The target is a bacterial guanine deaminase.

Target sequence: MPESTTNGVITPEDLMREAIKVCREGLAAGQSPFGCAIAIDSNIISRSHNTVMASTDVTAHAEVNAIRAANQELRNVFLEGAIVATTCEPCPMCMSALHWARVDTVYYGATIADAEGAGFNELQLPASEVLRIGQSTLKLKGDMLREECSDLFQQWLAMPERKVY

Starting binder sequence: SARPYIEEMRRIVERAQKRGSATKEEVKEFHKAIVKAIDEAEKSDLDEIFHLLNAFLEVYARKFGRKDPDLRALRRHAIKLIREKRRQ

All structures and binding outcomes described here are computed, not measured.

The first round makes p.Arg76Leu in helix 4 of the starting binder, our initial working design. Arg76 hydrogen-bonds to the backbone of target Asp41, while its own backbone bonds to target Asn43. Upon this substitution, the complex is predicted to form less readily. No reliable bound structure emerges, but a branched, oily side chain may fit this polar spot poorly.

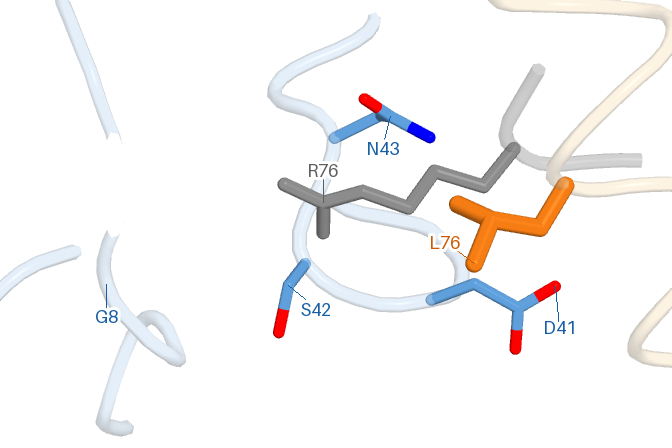
The p.Arg76Leu site near target Asp41 and Asn43, with the old side chain gray, the new one orange and target residues blue. In every panel, a dashed line is a polar contact in that particular model; a bond that most other predictions lack is treated as absent in the text.

One turn earlier, p.Arg72His replaces an arginine resting against target Asp41. The variant is modelled as a severely compromised binder and is dropped. Its placement is uncertain; histidine, shorter and mostly neutral, probably makes a poor partner for the acid.

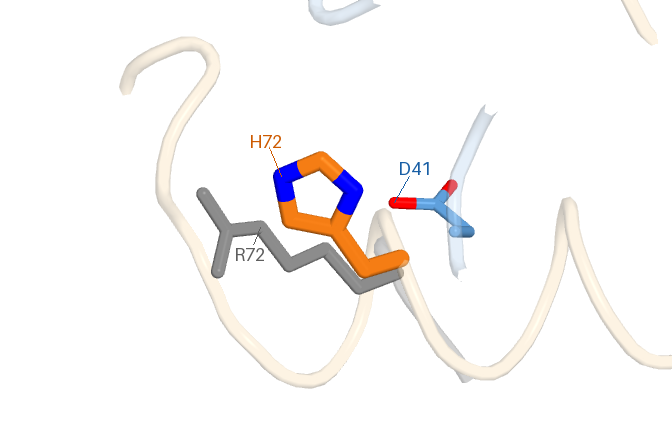
The p.Arg72His variant laid onto the working design's pose, beside target Asp41.

Also in helix 4, p.Arg83His changes a residue that hydrogen-bonds to the backbone of target Ile44 and lies against target Glu73 in a salt bridge. Taken alone, this variant is expected to bind less tightly than the working design. New contacts cannot be assigned, but histidine likely cannot reach both partners. Arg83 stays.

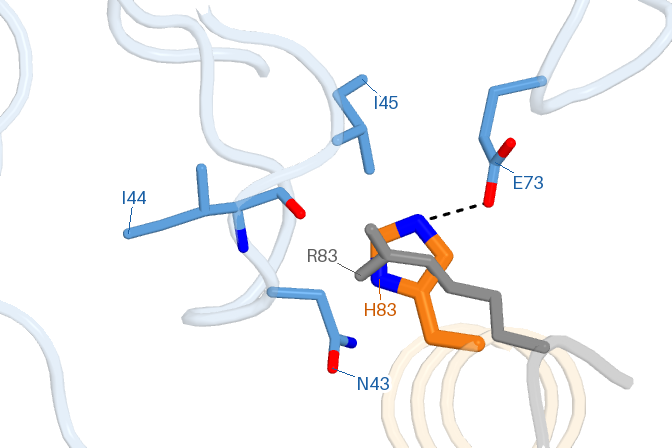
Substitution p.Arg83His with target Ile44 and Glu73.

In a binder loop, p.Arg66Lys alters an arginine that leans on target Glu80 and pairs with its charge. The variant's predicted binding underperforms the working design, with no dependable geometry. Lysine is also positive, so charge alone seems insufficient, and arginine's broad, flat end may matter.

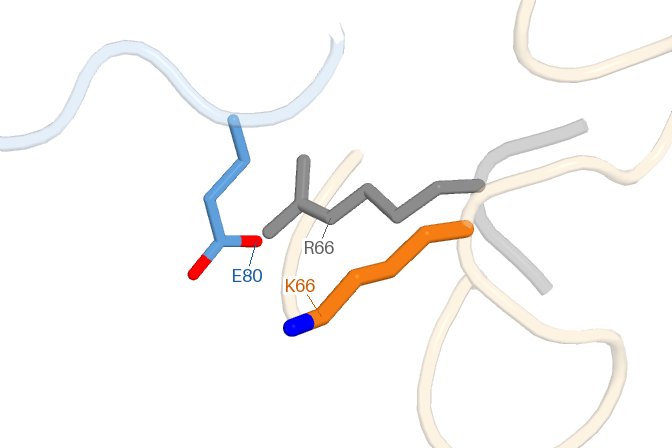
Substitution p.Arg66Lys beside target Glu80.

Next comes p.Lys80Arg, at a helix 4 position that only grazes target Asn43. If tested, it should come out about level with the working design. Arginine makes the same marginal contact, which probably explains the indifference, and lysine is retained.

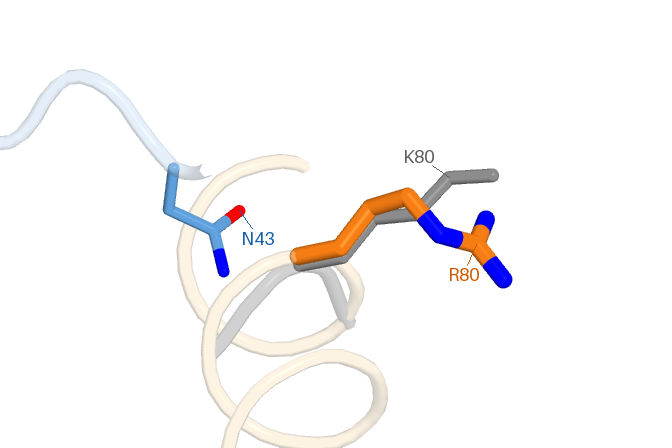
Substitution p.Lys80Arg beside target Asn43.

Near the end of helix 4, p.Arg86Gln removes an arginine that bonds to both the backbone and the acid group of target Glu73, but sits near the positive target Arg75. Upon this change, the modelled complex forms about as readily. Glutamine just brushes those residues; elsewhere, binder Phe50 loses contact with target Glu73 and binder Arg76 gains a hydrogen bond to the backbone of target Asn7. Lost attraction and relieved repulsion may cancel. Arg86 stays.

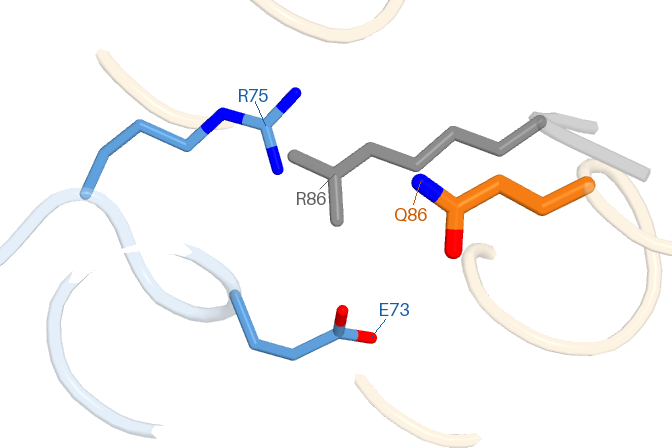
Substitution p.Arg86Gln with target Glu73 and Arg75.

The binder has its own Arg75, in helix 4, and p.Arg75Trp replaces it. This arginine touches target Ile40, forms a salt bridge with target Asp41 and hydrogen-bonds to the backbone of target Glu80. The variant behaves in prediction as a far poorer binder, without a credible bound arrangement. A rigid, uncharged ring presumably cannot reproduce those polar links.

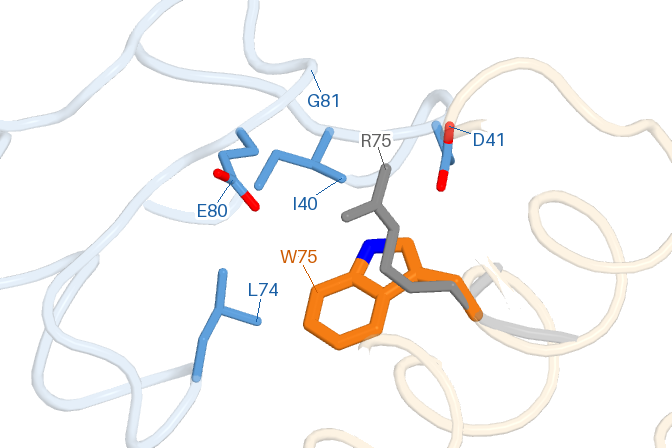
The p.Arg75Trp variant laid onto the working design's pose, near target Ile40, Asp41 and Glu80.

One turn along, p.Ile79Thr changes an isoleucine nestled against target Asn43 and Leu74. On its own, it is expected to bind far less tightly than the working design. Threonine's contacts are unresolved, but being smaller and polar, it likely covers the target leucine poorly. Ile79 remains.

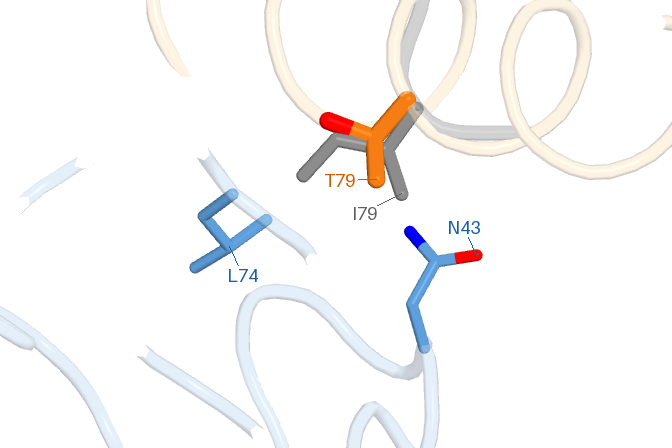
The p.Ile79Thr variant overlaid on the working design's pose, with target Asn43 and Leu74.

With p.Arg76Tyr, we return to the binder arginine linked to target Asp41 and Asn43. The variant's computed binding falls short of the working design. No trustworthy structure shows why, though the bulky ring might hinder the binder backbone's approach to target Asn43.

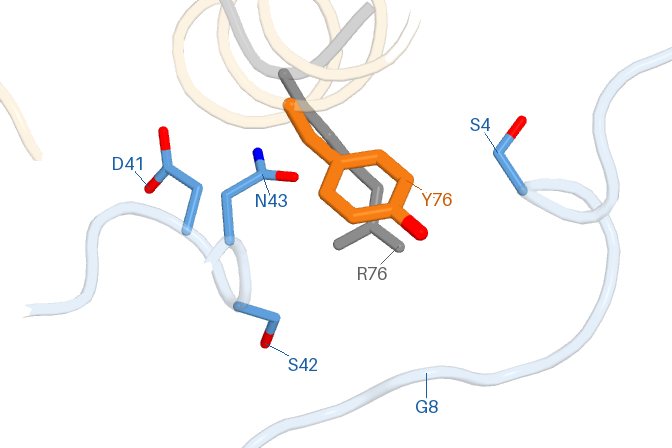
Substitution p.Arg76Tyr among target Gly8, Asp41 and Asn43.

The next round, p.Arg75Leu, revisits the binder arginine spanning target Ile40, Asp41 and Glu80. If tested, it should land far behind the working design. The binder cannot be placed with confidence. Since two quite different hydrophobic replacements fare badly, arginine's charge and hydrogen bonding probably matter here.

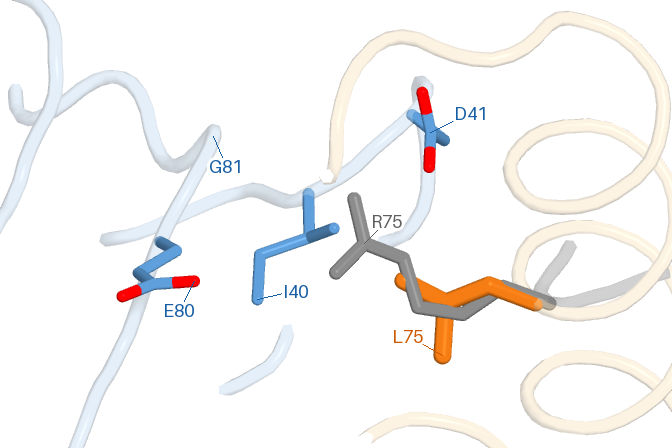
Substitution p.Arg75Leu among target Ile40, Asp41 and Glu80.

Substitution p.Lys80His again varies the lysine at the fringe of target Asn43. With histidine there, the complex is predicted to form about as readily. The contact remains glancing, suggesting that this position contributes little, and the working design is unchanged.

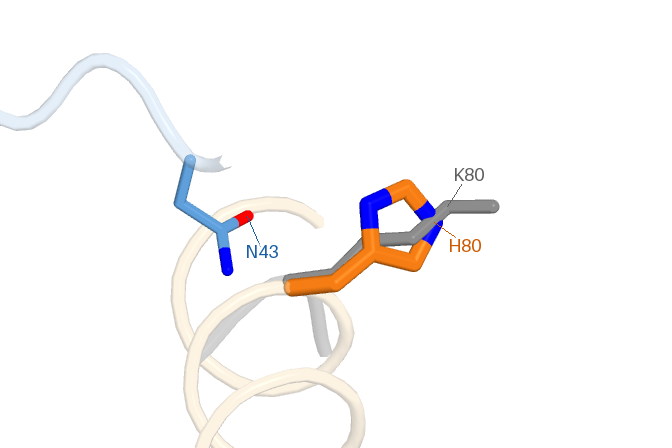
Substitution p.Lys80His beside target Asn43.

In helix 3, p.Phe50Ser removes a ring that lies across target Glu73, Leu74 and Arg75. The variant is modelled as a weaker binder and is set aside. Its bound geometry is unclear, but serine presumably offers too little nonpolar surface to cover this patch.

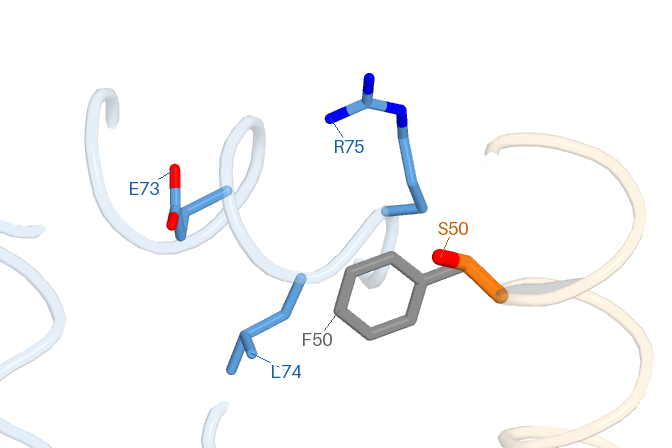
The p.Phe50Ser variant overlaid on the working design's pose, with target Glu73, Leu74 and Arg75.

Substitution p.Arg76Lys exchanges one positive side chain for another beside target Asp41 and Asn43. By itself, it is expected to bind less tightly than the working design. The new contacts are unknown, but a long, positive side chain is apparently not enough to suit this site.

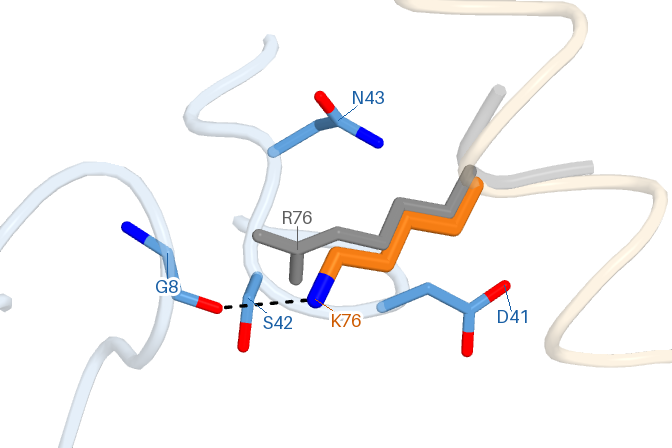
Substitution p.Arg76Lys among target Gly8, Asp41 and Asn43.

Back in helix 3, p.His51Asp replaces a histidine that scarcely reaches target Arg75. The variant's predicted binding outperforms the working design. Asp51 forms a salt bridge with that arginine, which is also no longer close to the like charge of binder Arg86. Better charge pairing is the likely reason, and this variant becomes the working design.

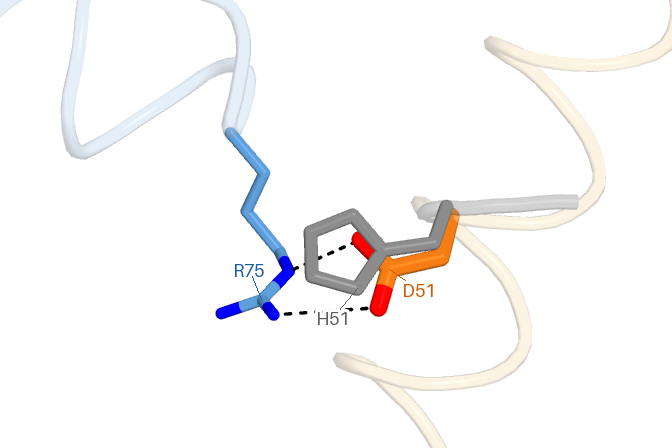
Substitution p.His51Asp beside target Arg75.

On that background, p.Asn54Asp alters a helix 3 asparagine that hydrogen-bonds to the backbone of target Leu74 and Arg75. If tested, it should finish far behind the working design. There is no reliable structure, but chemistry suggests a cause: asparagine can donate hydrogen bonds to backbone oxygens, whereas the similarly shaped aspartate cannot. Asn54 is kept.

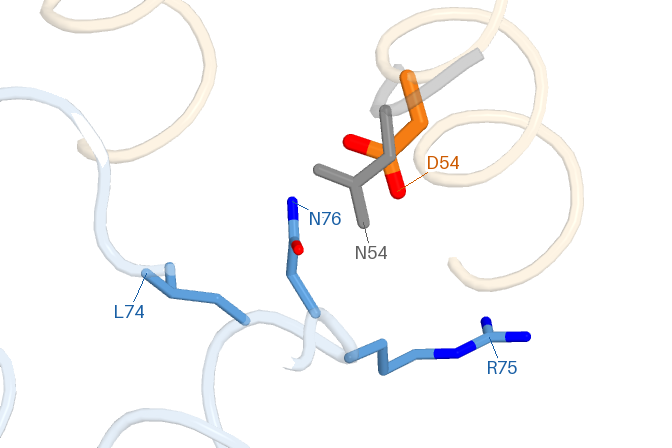
Substitution p.Asn54Asp with target Leu74, Arg75 and Asn76.

Next, p.Arg76Gly removes a side chain that now touches target Asp41 and hydrogen-bonds to the backbone of target Gly8. Upon this substitution, the modelled complex forms more readily. Glycine keeps the backbone bond to target Asn43, while binder Arg75 and Arg83 gain packing against target Asp41 and Glu73, respectively. Having no side chain may let the helix settle in a way that leucine, tyrosine and lysine do not. Gly76 joins Asp51 in the working design.

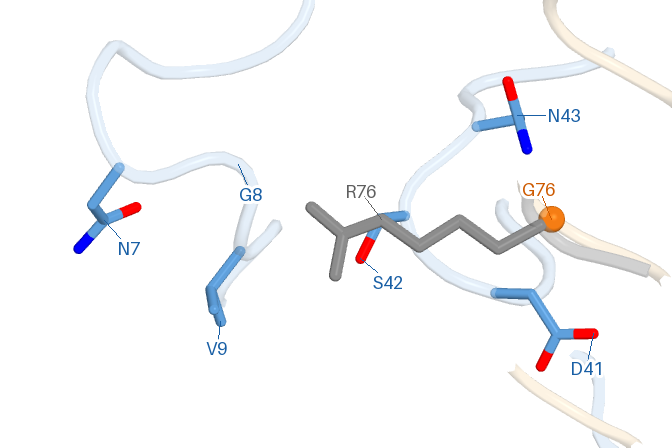
Substitution p.Arg76Gly among target Gly8, Asp41 and Asn43.

In the loop, p.Arg66Trp replaces the arginine that rests on target Glu80 in a salt bridge. The variant behaves in prediction as an improved binder and is carried forward. Tryptophan gives up the bridge but still lies against Glu80. Binder Lys67 gains a salt bridge with target Asp104 and binder Asn54 meets target Asn76, while binder Arg83 loses its packing against target Glu73. Given the lysine result, a flat surface may count for more than charge here.

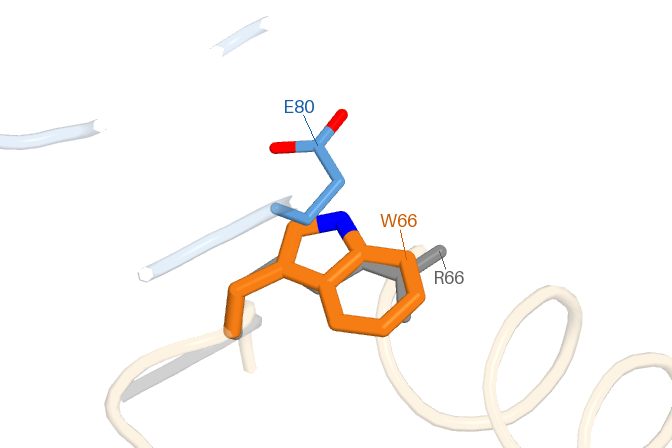
Substitution p.Arg66Trp beside target Glu80.

The best design overall carries p.His51Asp, p.Arg66Trp and p.Arg76Gly. It is predicted to bind far better than the start, with a confidently modelled interface.

Final binder sequence: SARPYIEEMRRIVERAQKRGSATKEEVKEFHKAIVKAIDEAEKSDLDEIFDLLNAFLEVYARKFGWKDPDLRALRGHAIKLIREKRRQ

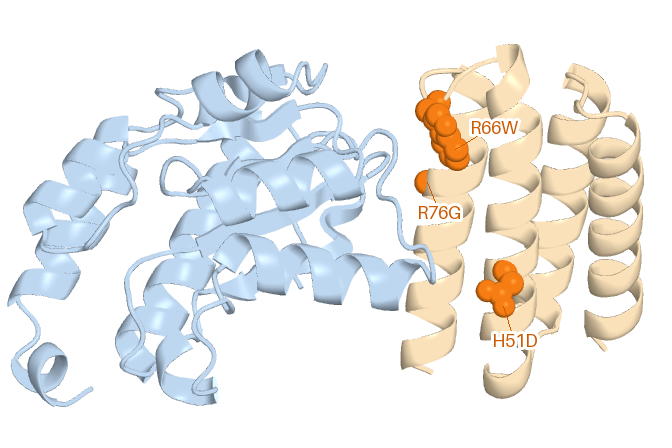
The final complex, with the target pale blue, the binder pale orange and side chains that differ from the start as orange spheres.

On binder helix 3, the predictions favor acids at positions 47 and 51 to pair with target Arg75, a large nonpolar ring at 50, and a hydrogen-bond donor such as asparagine at 54. On helix 4, they favor arginines at 72 and 75 facing target Asp41, another at 83 facing target Glu73, and hydrophobic Ile79 against target Leu74. Glycine does best among the residues tried at binder position 76, where the backbone makes the contact, and tryptophan does best at 66. Binder positions 80 and 86 tolerate the substitutions tried.

The predictions argue against small polar residues at binder positions 50 and 79, an acid at 54, lysine at 66, histidine at 72 or 83, hydrophobic replacements at 75, and leucine, tyrosine or lysine at 76.